User: The target is the copper chaperone CopZ from Halogranum, possibly one domain of it: MSHRERLTVTAIDCTGCKETILRALQRVDGVQRATVDHLSGTVEVLVDGDVSVGDLRATMERLGYDANP
The starting binder is a nanobody, numbered sequentially from its first residue: QVQLVESGGGLVQAGGSLRLSCAASGSSISTSYLGWYRQAPGKQRELVAAISSSGSTEYADSVKGRFTISRDNAKNTVYLQMNSLKPGDTAVYYCNLINPEGTTATLYWGQGTQVTVSS

Backbone model:
Amino acid sequence: MSHRERLTVTAIDCTGCKETILRALQRVDGVQRATVDHLSGTVEVLVDGDVSVGDLRATMERLGYDANP
Amino acid sequence: QVQLVESGGGLVQAGGSLRLSCAASGSSISTSYLGWYRQAPGKQRELVAAISSSGSTEYADSVKGRFTISRDNAKNTVYLQMNSLKPGDTAVYYCNLINPEGTTATLYWGQGTQVTVSS
Repeated sequence: MSHRERLTVTAIDCTGCKETILRALQRVDGVQRATVDHLSGTVEVLVDGDVSVGDLRATMERLGYDANP
Repeated sequence: QVQLVESGGGLVQAGGSLRLSCAASGSSISTSYLGWYRQAPGKQRELVAAISSSGSTEYADSVKGRFTISRDNAKNTVYLQMNSLKPGDTAVYYCNLINPEGTTATLYWGQGTQVTVSS
């Protein structure tokens, strides 16, 4: 049911970027936990089975970030 | 690891009041961004109220003037006072926490508490 997805987001260049990403993820149904590290660009998300890596990438791209698994 | 436990939900008549509590464990909430979200059947999860570490608050338009978010850092707990409840407030209410630590920040959700407002 729950599974972990990991993305690397390029161009994280500000301390506020992690909060921006996390607030967008708050609105995604099925996101149970998320961690963003602004130095490595790592976004790790614990999701229910209905949420795909594609859904997460779309969320990042809507914010203007290029995100890759 | 942070855990969030909501309580205070239940069945209430329209016009009534409830107070939701969310107790955090595993980390202090003093630097955390805290919120309450709700999700009704068949609808998207929506923000109800949020409070920053400095005490700045934000509310959904639909609840302004009726709901109040507050935090008690000493008790590691966030509250939602819900007054003048309407049937449209019926939903599962979720506590949410964003906890910054150094170069990272982590988002946690609670399990949710049911609020049912009868007409």
Where does the nanobody sit, and what holds it there?

Reply: Everything said here about structure and binding comes from computation, not from measurement. In the model, CDR3 does most of the work. It runs beside a target strand, where T103, A105 and L107 form backbone-to-backbone hydrogen bonds with H38, V36 and A34. On the neighbouring target helix, I98 rests on L22, N96 hydrogen-bonds to Q26, and Y33 from CDR1 lies on R23. The framework helps too: Y37 and W109 touch Q26, while Q39 and R45 reach D29. This design is the first baseline, and a variant replaces it only if its predicted binding is better.

User: The first variant combines Y33R with T103I. What do the old residues do?

Reply: Y33 lies on target R23. T103, in CDR3, hydrogen-bonds to D37 and touches H38 and L39, besides its backbone bonds to H38. Together, the two substitutions are predicted to impair binding. R33 still lies on R23, but now a positive charge faces a positive charge. I103 keeps its backbone pairing with H38 and its contact with L39, yet loses the bond to D37. Either change could carry a cost, and the model cannot say which matters more.

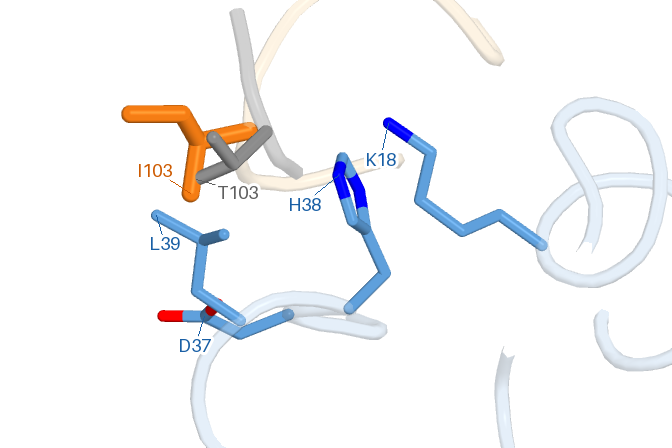
Close-up of T103I, with the old side chain in gray, the new one in orange and target residues K18, D37, H38 and L39 in blue. Dashes in these pictures mark polar contacts in a single prediction; only those that persist from model to model count as bonds in the text.

User: Next come Y33L and Y108F. Y33 lies on R23, as before. What about Y108?

Reply: Y108 sits near the end of CDR3, against target R33. Predicted binding is reduced. F108 stays on target R33, but L33 makes no lasting contact with the target. Leucine lacks the broad aromatic ring that tyrosine lays on R23, which may explain part of the loss.

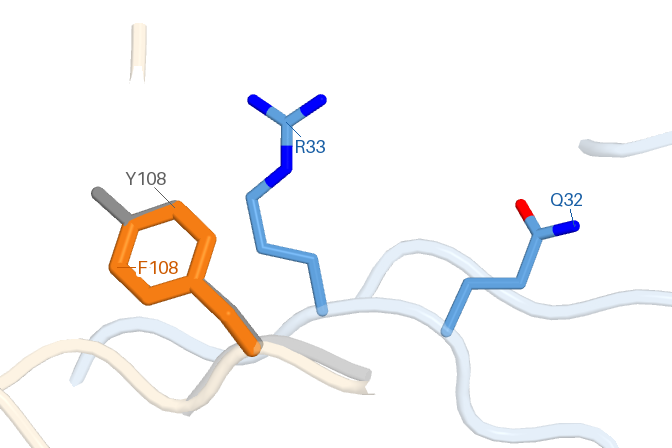
Close-up of Y108F beside target residues Q32 and R33.

User: What if Y108 becomes histidine instead, in a variant with I98V and Y108H?

Reply: In the baseline, I98 fills a spot on the helix at L22, and Y108 covers target R33. This variant is expected to reduce affinity by a wide margin. The model no longer places the nanobody dependably, so there are no new contacts to interpret. Valine is slightly smaller than isoleucine and may fill the spot at L22 less well, but Y108H could be just as responsible.

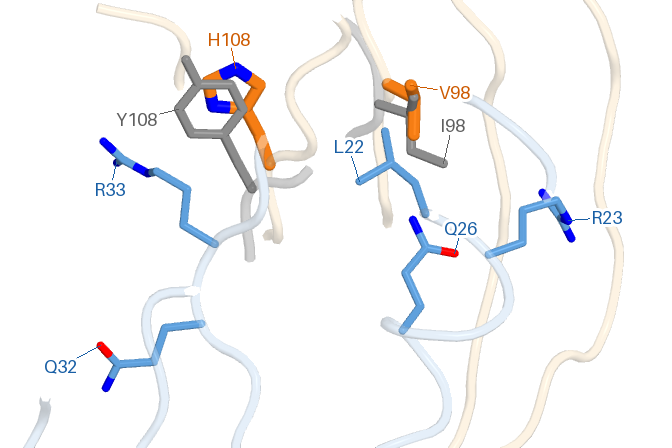
Close-up of I98V and Y108H, with target residues L22, R23, Q26, Q32 and R33.

User: The next variant carries T104P and A105W, side by side in CDR3. What do T104 and A105 touch?

Reply: T104 touches D37. A105 rests on K18, and its backbone pairs with V36. Binding is predicted to be strongly impaired, again without a trustworthy placement. Tryptophan is far bulkier than alanine, so crowding beside the strand is a plausible cause, though the proline may contribute.

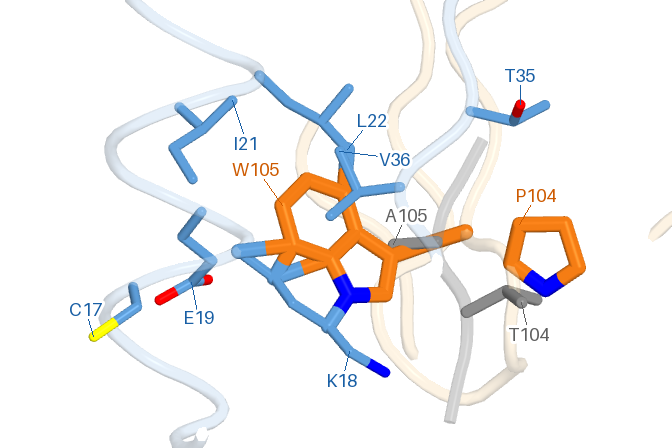
Close-up of T104P and A105W near target residues C17, K18, E19, I21, L22, T35 and V36.

User: Now Y33I with L107Y. Y33 still has R23. What is L107's role?

Reply: L107 nestles among L25, Q26 and A34, and its backbone pairs with A34. Predicted binding is reduced, even though both new side chains find plenty to touch. I33 reaches E19, L22 and R23, while Y107 spreads from L22 to target R33 and its side chain bonds to the backbone of L22. The whole nanobody shifts, however: residue 107 now pairs with Q32 instead of A34, and T103 with V36 instead of H38. The larger tyrosine probably does not fit leucine's place, and the extra contacts do not make up for the move.

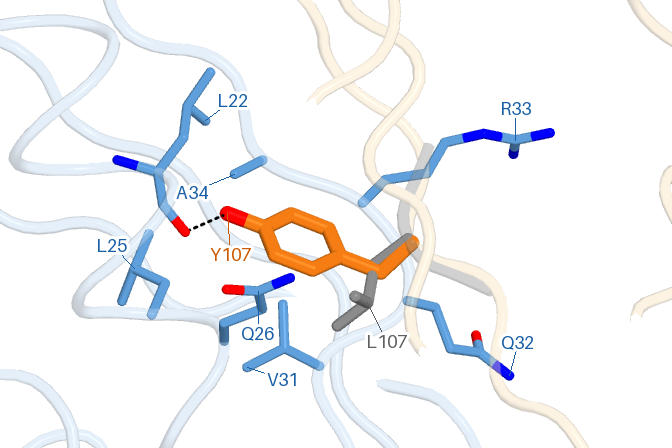
Close-up of L107Y, with the old binder laid onto the new pose and target residues L22, L25, Q26, V31, Q32, R33 and A34 drawn.

User: What about L107E together with Y108F?

Reply: Here L107 gives up its place among L25, Q26 and A34, and Y108 its contact with target R33. The pair is predicted to impair binding severely, and the model finds no reliable pose. Glutamate brings a negative charge to a place where leucine sits partly against other greasy side chains, which is a likely problem. Y108F also appears in an earlier, milder loss, where F108 kept its contact.

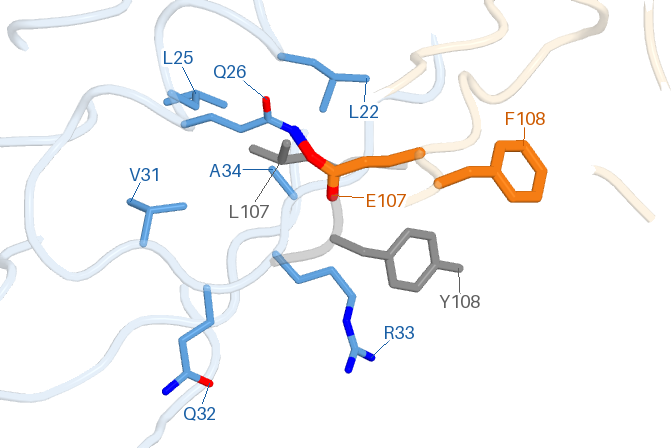
Close-up of L107E and Y108F around target residues L22, L25, Q26, V31, Q32, R33 and A34.

User: N96Q and I98L both look conservative. What do N96 and I98 hold?

Reply: N96, early in CDR3, hydrogen-bonds to Q26 and lies against it, while I98 rests on L22. Modest as the changes look, affinity is expected to fall sharply. No placement is dependable, so the contacts cannot explain why. One possibility is that this end of the loop is sensitive to side-chain shape, but the two substitutions are not separated.

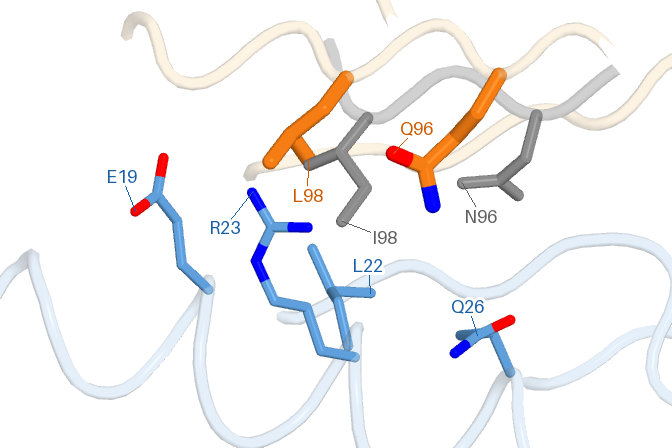
Close-up of N96Q and I98L, with target residues E19, L22, R23 and Q26.

User: And L107H with Y108R, at the other end of CDR3?

Reply: The baseline has L107 against L25, Q26 and A34, and Y108 against target R33. Predicted binding is greatly reduced, with no settled pose to examine. R108 would bring a positive charge towards target R33, so repulsion is a reasonable suspicion, although L107H may matter as much.

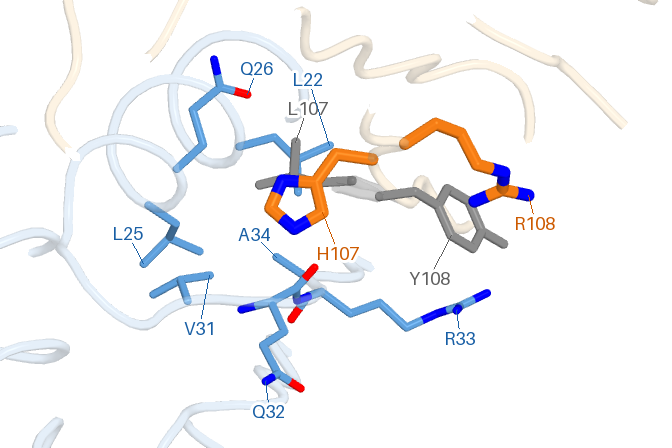
Close-up of L107H and Y108R near target residues L22, L25, Q26, V31, Q32, R33 and A34.

User: The next variant has T103Y and T106I. T103 bonds to D37 and H38. What does T106 do?

Reply: T106 touches target R33 and hydrogen-bonds to T35. The variant is predicted to impair binding, though less drastically than the last one. The model is unsure of the pose here too. Tyrosine is much larger than threonine and may not fit between the loop and H38, but T106I cannot be ruled out.

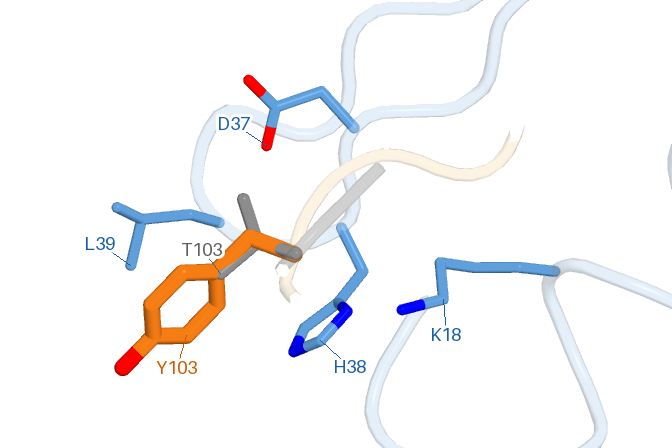
Close-up of T103Y beside target residues K18, D37, H38 and L39.

User: How about N96H with T104Q?

Reply: N96 bonds to Q26, and T104 touches D37. Predicted binding is essentially unchanged, so the baseline stays as it is. H96 keeps both the hydrogen bond and the contact with Q26. Q104 adds a hydrogen bond to D37 and a contact with T35, while L107 loses its touch on L25. These gains and losses may simply offset each other.

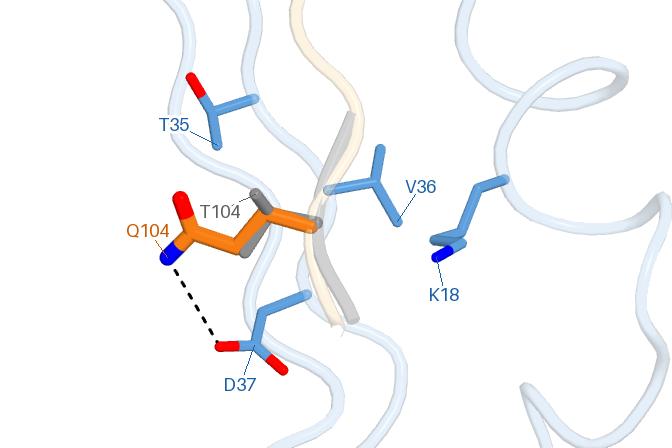
Close-up of T104Q with target residues K18, T35, V36 and D37.

User: Then T103V and A105R. What is at stake there?

Reply: T103 has its bonds to D37 and H38. A105 has its contact with K18 and its backbone pairing with V36. This variant is expected to reduce affinity strongly, and no convincing pose emerges. Arginine is long and positively charged, a poor match for a small residue's place beside the positive K18. T103V may add to the damage.

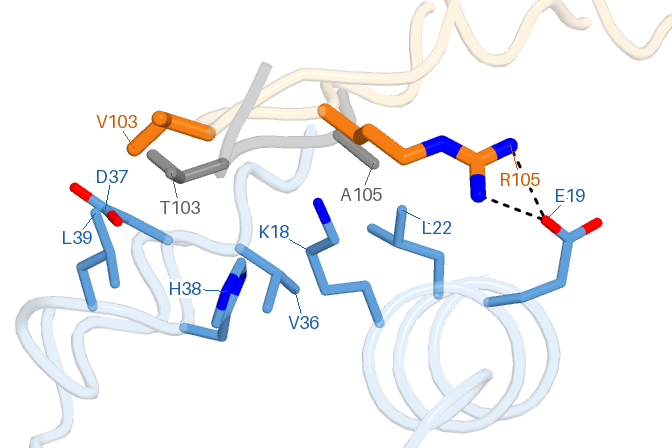
Close-up of T103V and A105R, with target residues K18, E19, L22, V36, D37, H38 and L39.

User: A105W returns, this time with G102S. What does G102 contribute?

Reply: G102 has no side chain to offer, but its backbone hydrogen-bonds to K18. A105 still rests on K18 and pairs with V36. Binding is predicted to be much poorer, once more with no dependable placement. A105W has now met the same fate with two different partners, which fits the idea of crowding at 105 without proving it.

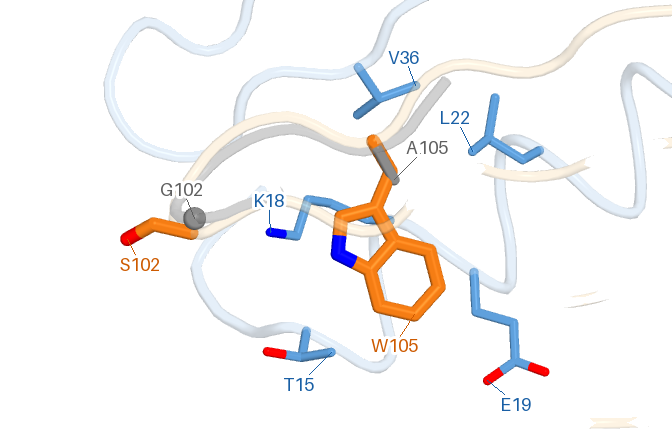
Close-up of G102S and A105W near target residues T15, K18, E19, L22 and V36.

User: And G102L, paired with I98V?

Reply: The old residues are G102, with its backbone bond to K18, and I98, on L22. The predicted loss is large, and the pose cannot be trusted. Leucine puts a bulky side chain where glycine has none, so it may disturb the turn of the loop. I98V is in a second strongly weakened variant, but neither one tests it alone.

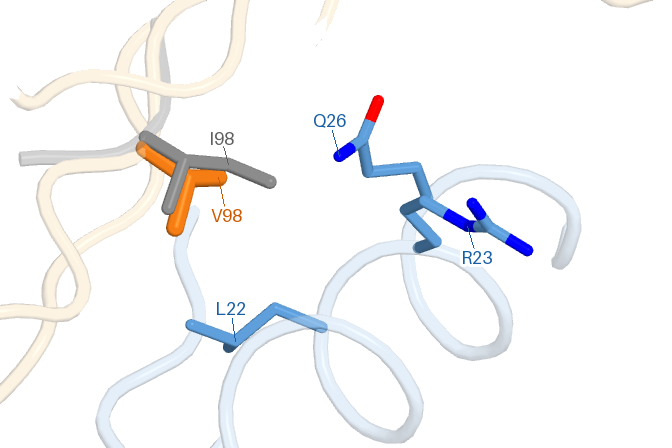
Close-up of I98V with target residues L22, R23 and Q26.

User: What happens with A105G and T106V?

Reply: A105 rests on K18 and pairs with V36, while T106 touches target R33 and bonds to T35. This pair is predicted to improve binding by a large margin, so G105 and V106 join the baseline. G105 gives up K18 but keeps the backbone pairing. V106 only grazes L22, A34 and T35. Elsewhere, I98 now also reaches R23 and Q26, and the backbone of P100 bonds to K18. The side-chain bonds from Q39 to D29 and from T103 to D37 disappear, so neither seems essential. A smaller residue at 105 may let the loop settle better on the helix, but the share owed to V106 is unknown.

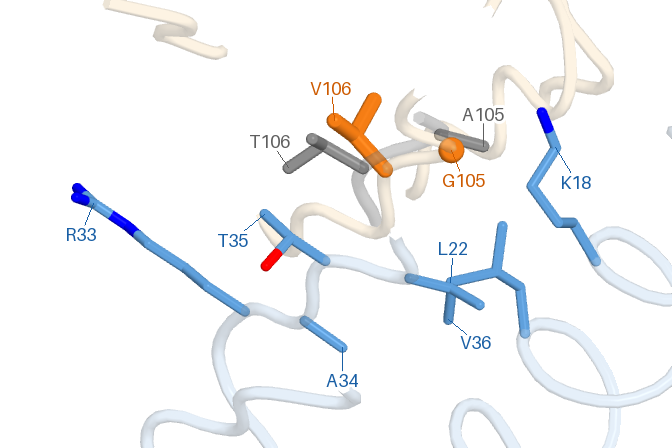
Close-up of A105G and T106V beside target residues K18, L22, R33, A34, T35 and V36.

User: On this new baseline, Y33R is tried again, now with S52D. What do those positions touch?

Reply: Y33 lies on R23, and S52 in CDR2 makes no lasting contact. Predicted binding is improved, and both substitutions are carried forward. R33 now forms a salt bridge with E19 while still lying on R23. That attraction may outweigh the repulsion from R23; the first variant had the repulsion without the bridge. D52 touches nothing steadily, so the contacts show no role for it, though its effect is not tested separately.

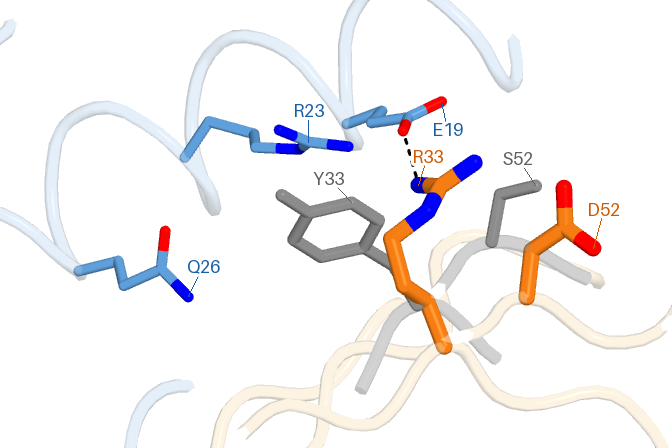
Close-up of Y33R and S52D with target residues E19, R23 and Q26.

User: Does I98L behave differently here, alongside T104A?

Reply: I98 now spans L22, R23 and Q26, and T104 touches T35. The variant is predicted to impair binding. L98 keeps L22 and R23 but loses Q26, and A104 touches D37 instead of T35. P100 also loses T15, and T103 its backbone pairing with H38. The loop seems to be held less firmly, though which substitution loosens it is unclear.

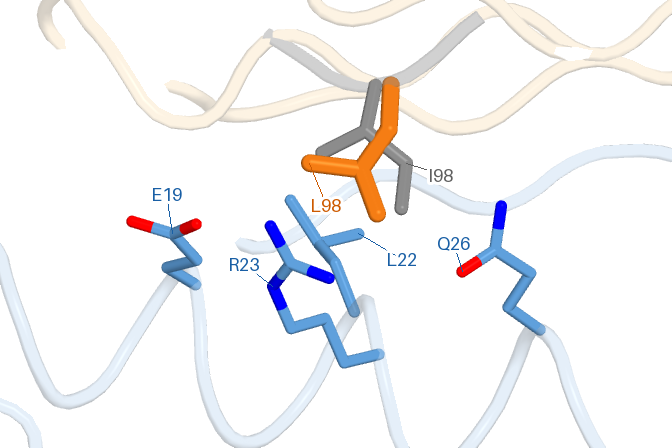
Close-up of I98L near target residues E19, L22, R23 and Q26.

User: Next are T103P and V106T, the second restoring the original threonine. What do they replace?

Reply: T103 bonds to K18 and H38 through its backbone and touches L39. V106 has only its light contacts with L22, A34 and T35. Predicted binding is unchanged, and the baseline keeps T103 and V106. P103 retains the pairing with H38 but loses K18 and L39, while T106 makes the same light contacts as valine. The pairing with H38 may be the part of this position that counts most.

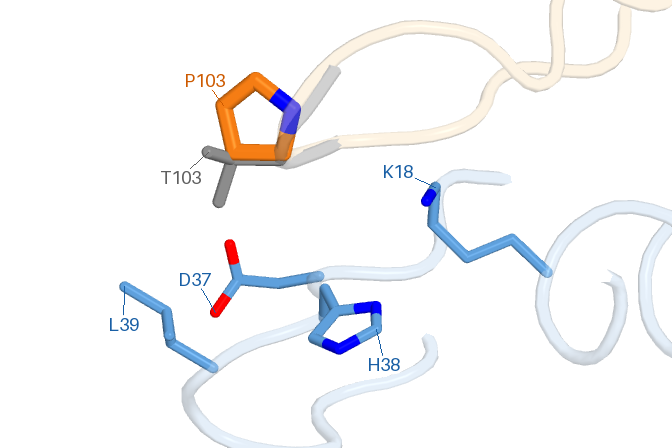
Close-up of T103P with target residues K18, D37, H38 and L39.

User: And R33M with I98L?

Reply: R33 holds the salt bridge with E19 and lies on R23, and I98 covers L22, R23 and Q26. Affinity is expected to drop steeply, and the pose becomes unreliable. Methionine is uncharged and cannot form a salt bridge with E19, a likely part of the loss. I98L accompanies it, as it does two other weakened variants.

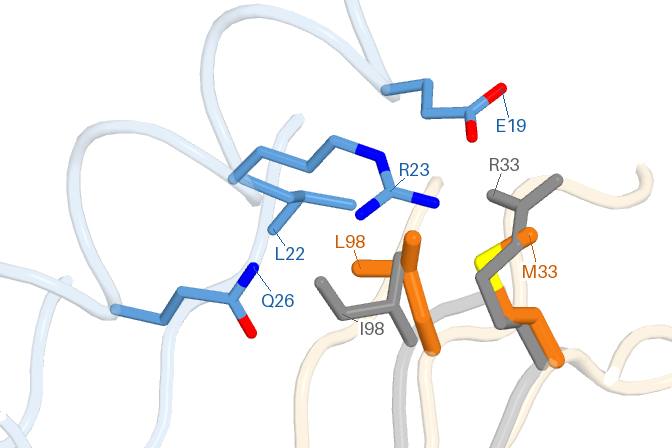
Close-up of R33M and I98L beside target residues E19, L22, R23 and Q26.

User: What about T103Y with G105N?

Reply: T103 has its backbone bonds to K18 and H38 and its contact with L39, and G105 pairs with V36. Predicted binding is greatly reduced, with no dependable pose. Both new side chains are larger than the old ones, so crowding along the strand is again the simplest guess.

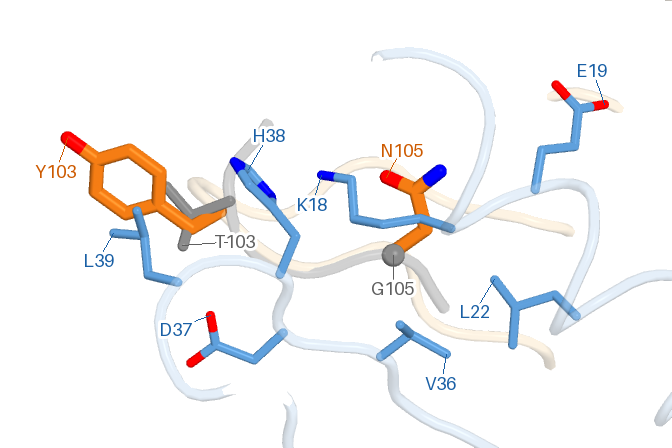
Close-up of T103Y and G105N with target residues K18, E19, L22, V36, D37, H38 and L39.

User: Which design is the overall best?

Reply: It is the current baseline, the start plus Y33R, S52D, A105G and T106V. Its predicted binding is far better than the start's, though whether it truly binds is unknown.
Final design: QVQLVESGGGLVQAGGSLRLSCAASGSSISTSRLGWYRQAPGKQRELVAAIDSSGSTEYADSVKGRFTISRDNAKNTVYLQMNSLKPGDTAVYYCNLINPEGTTGVLYWGQGTQVTVSS

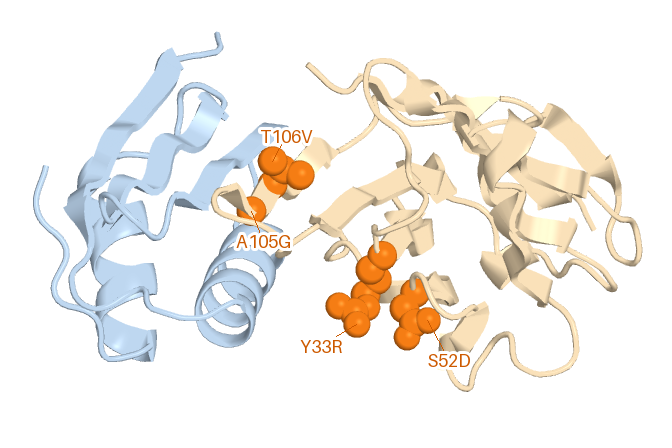
The whole final complex, with the target in pale blue, the binder in pale orange and the side chains that differ from the start as orange spheres.

User: So what does this target want from a binder?

Reply: The predictions favor a CDR3 that lies along the strand and pairs through its backbone with A34, V36 and H38, while its other side grips the helix around K18, L22 and Q26.

At 105, they favor a very small residue. Glycine is in the best design, while tryptophan, arginine and asparagine all appear in strongly weakened variants, always with a partner. G102 also seems best left alone, since serine and leucine both came with large losses. At 107, a medium-sized greasy side chain suits L25 and A34; tyrosine, glutamate and histidine all fared worse.

Isoleucine looks best at 98, against L22, R23 and Q26, as every variant with valine or leucine there lost ground. Position 96 needs a polar partner for Q26, and histidine appears to serve as well as asparagine. At 108, an aromatic ring on target R33 is the safer choice. Phenylalanine keeps that contact in one variant, but no variant shows that it matches tyrosine.

At 33, arginine helps when it can reach E19, but its closeness to R23 is a risk without that bridge. Positions 103, 104 and 106 look more forgiving. Proline at 103, glutamine at 104, and either threonine or valine at 106 are tolerated in some combinations, but tyrosine at 103 is best avoided.

Most substitutions were tested in pairs, so these are leanings rather than rules. The broadest lesson is that more contact is not always better: L107Y touches more of the target, yet it shifts the nanobody and is predicted to bind less well.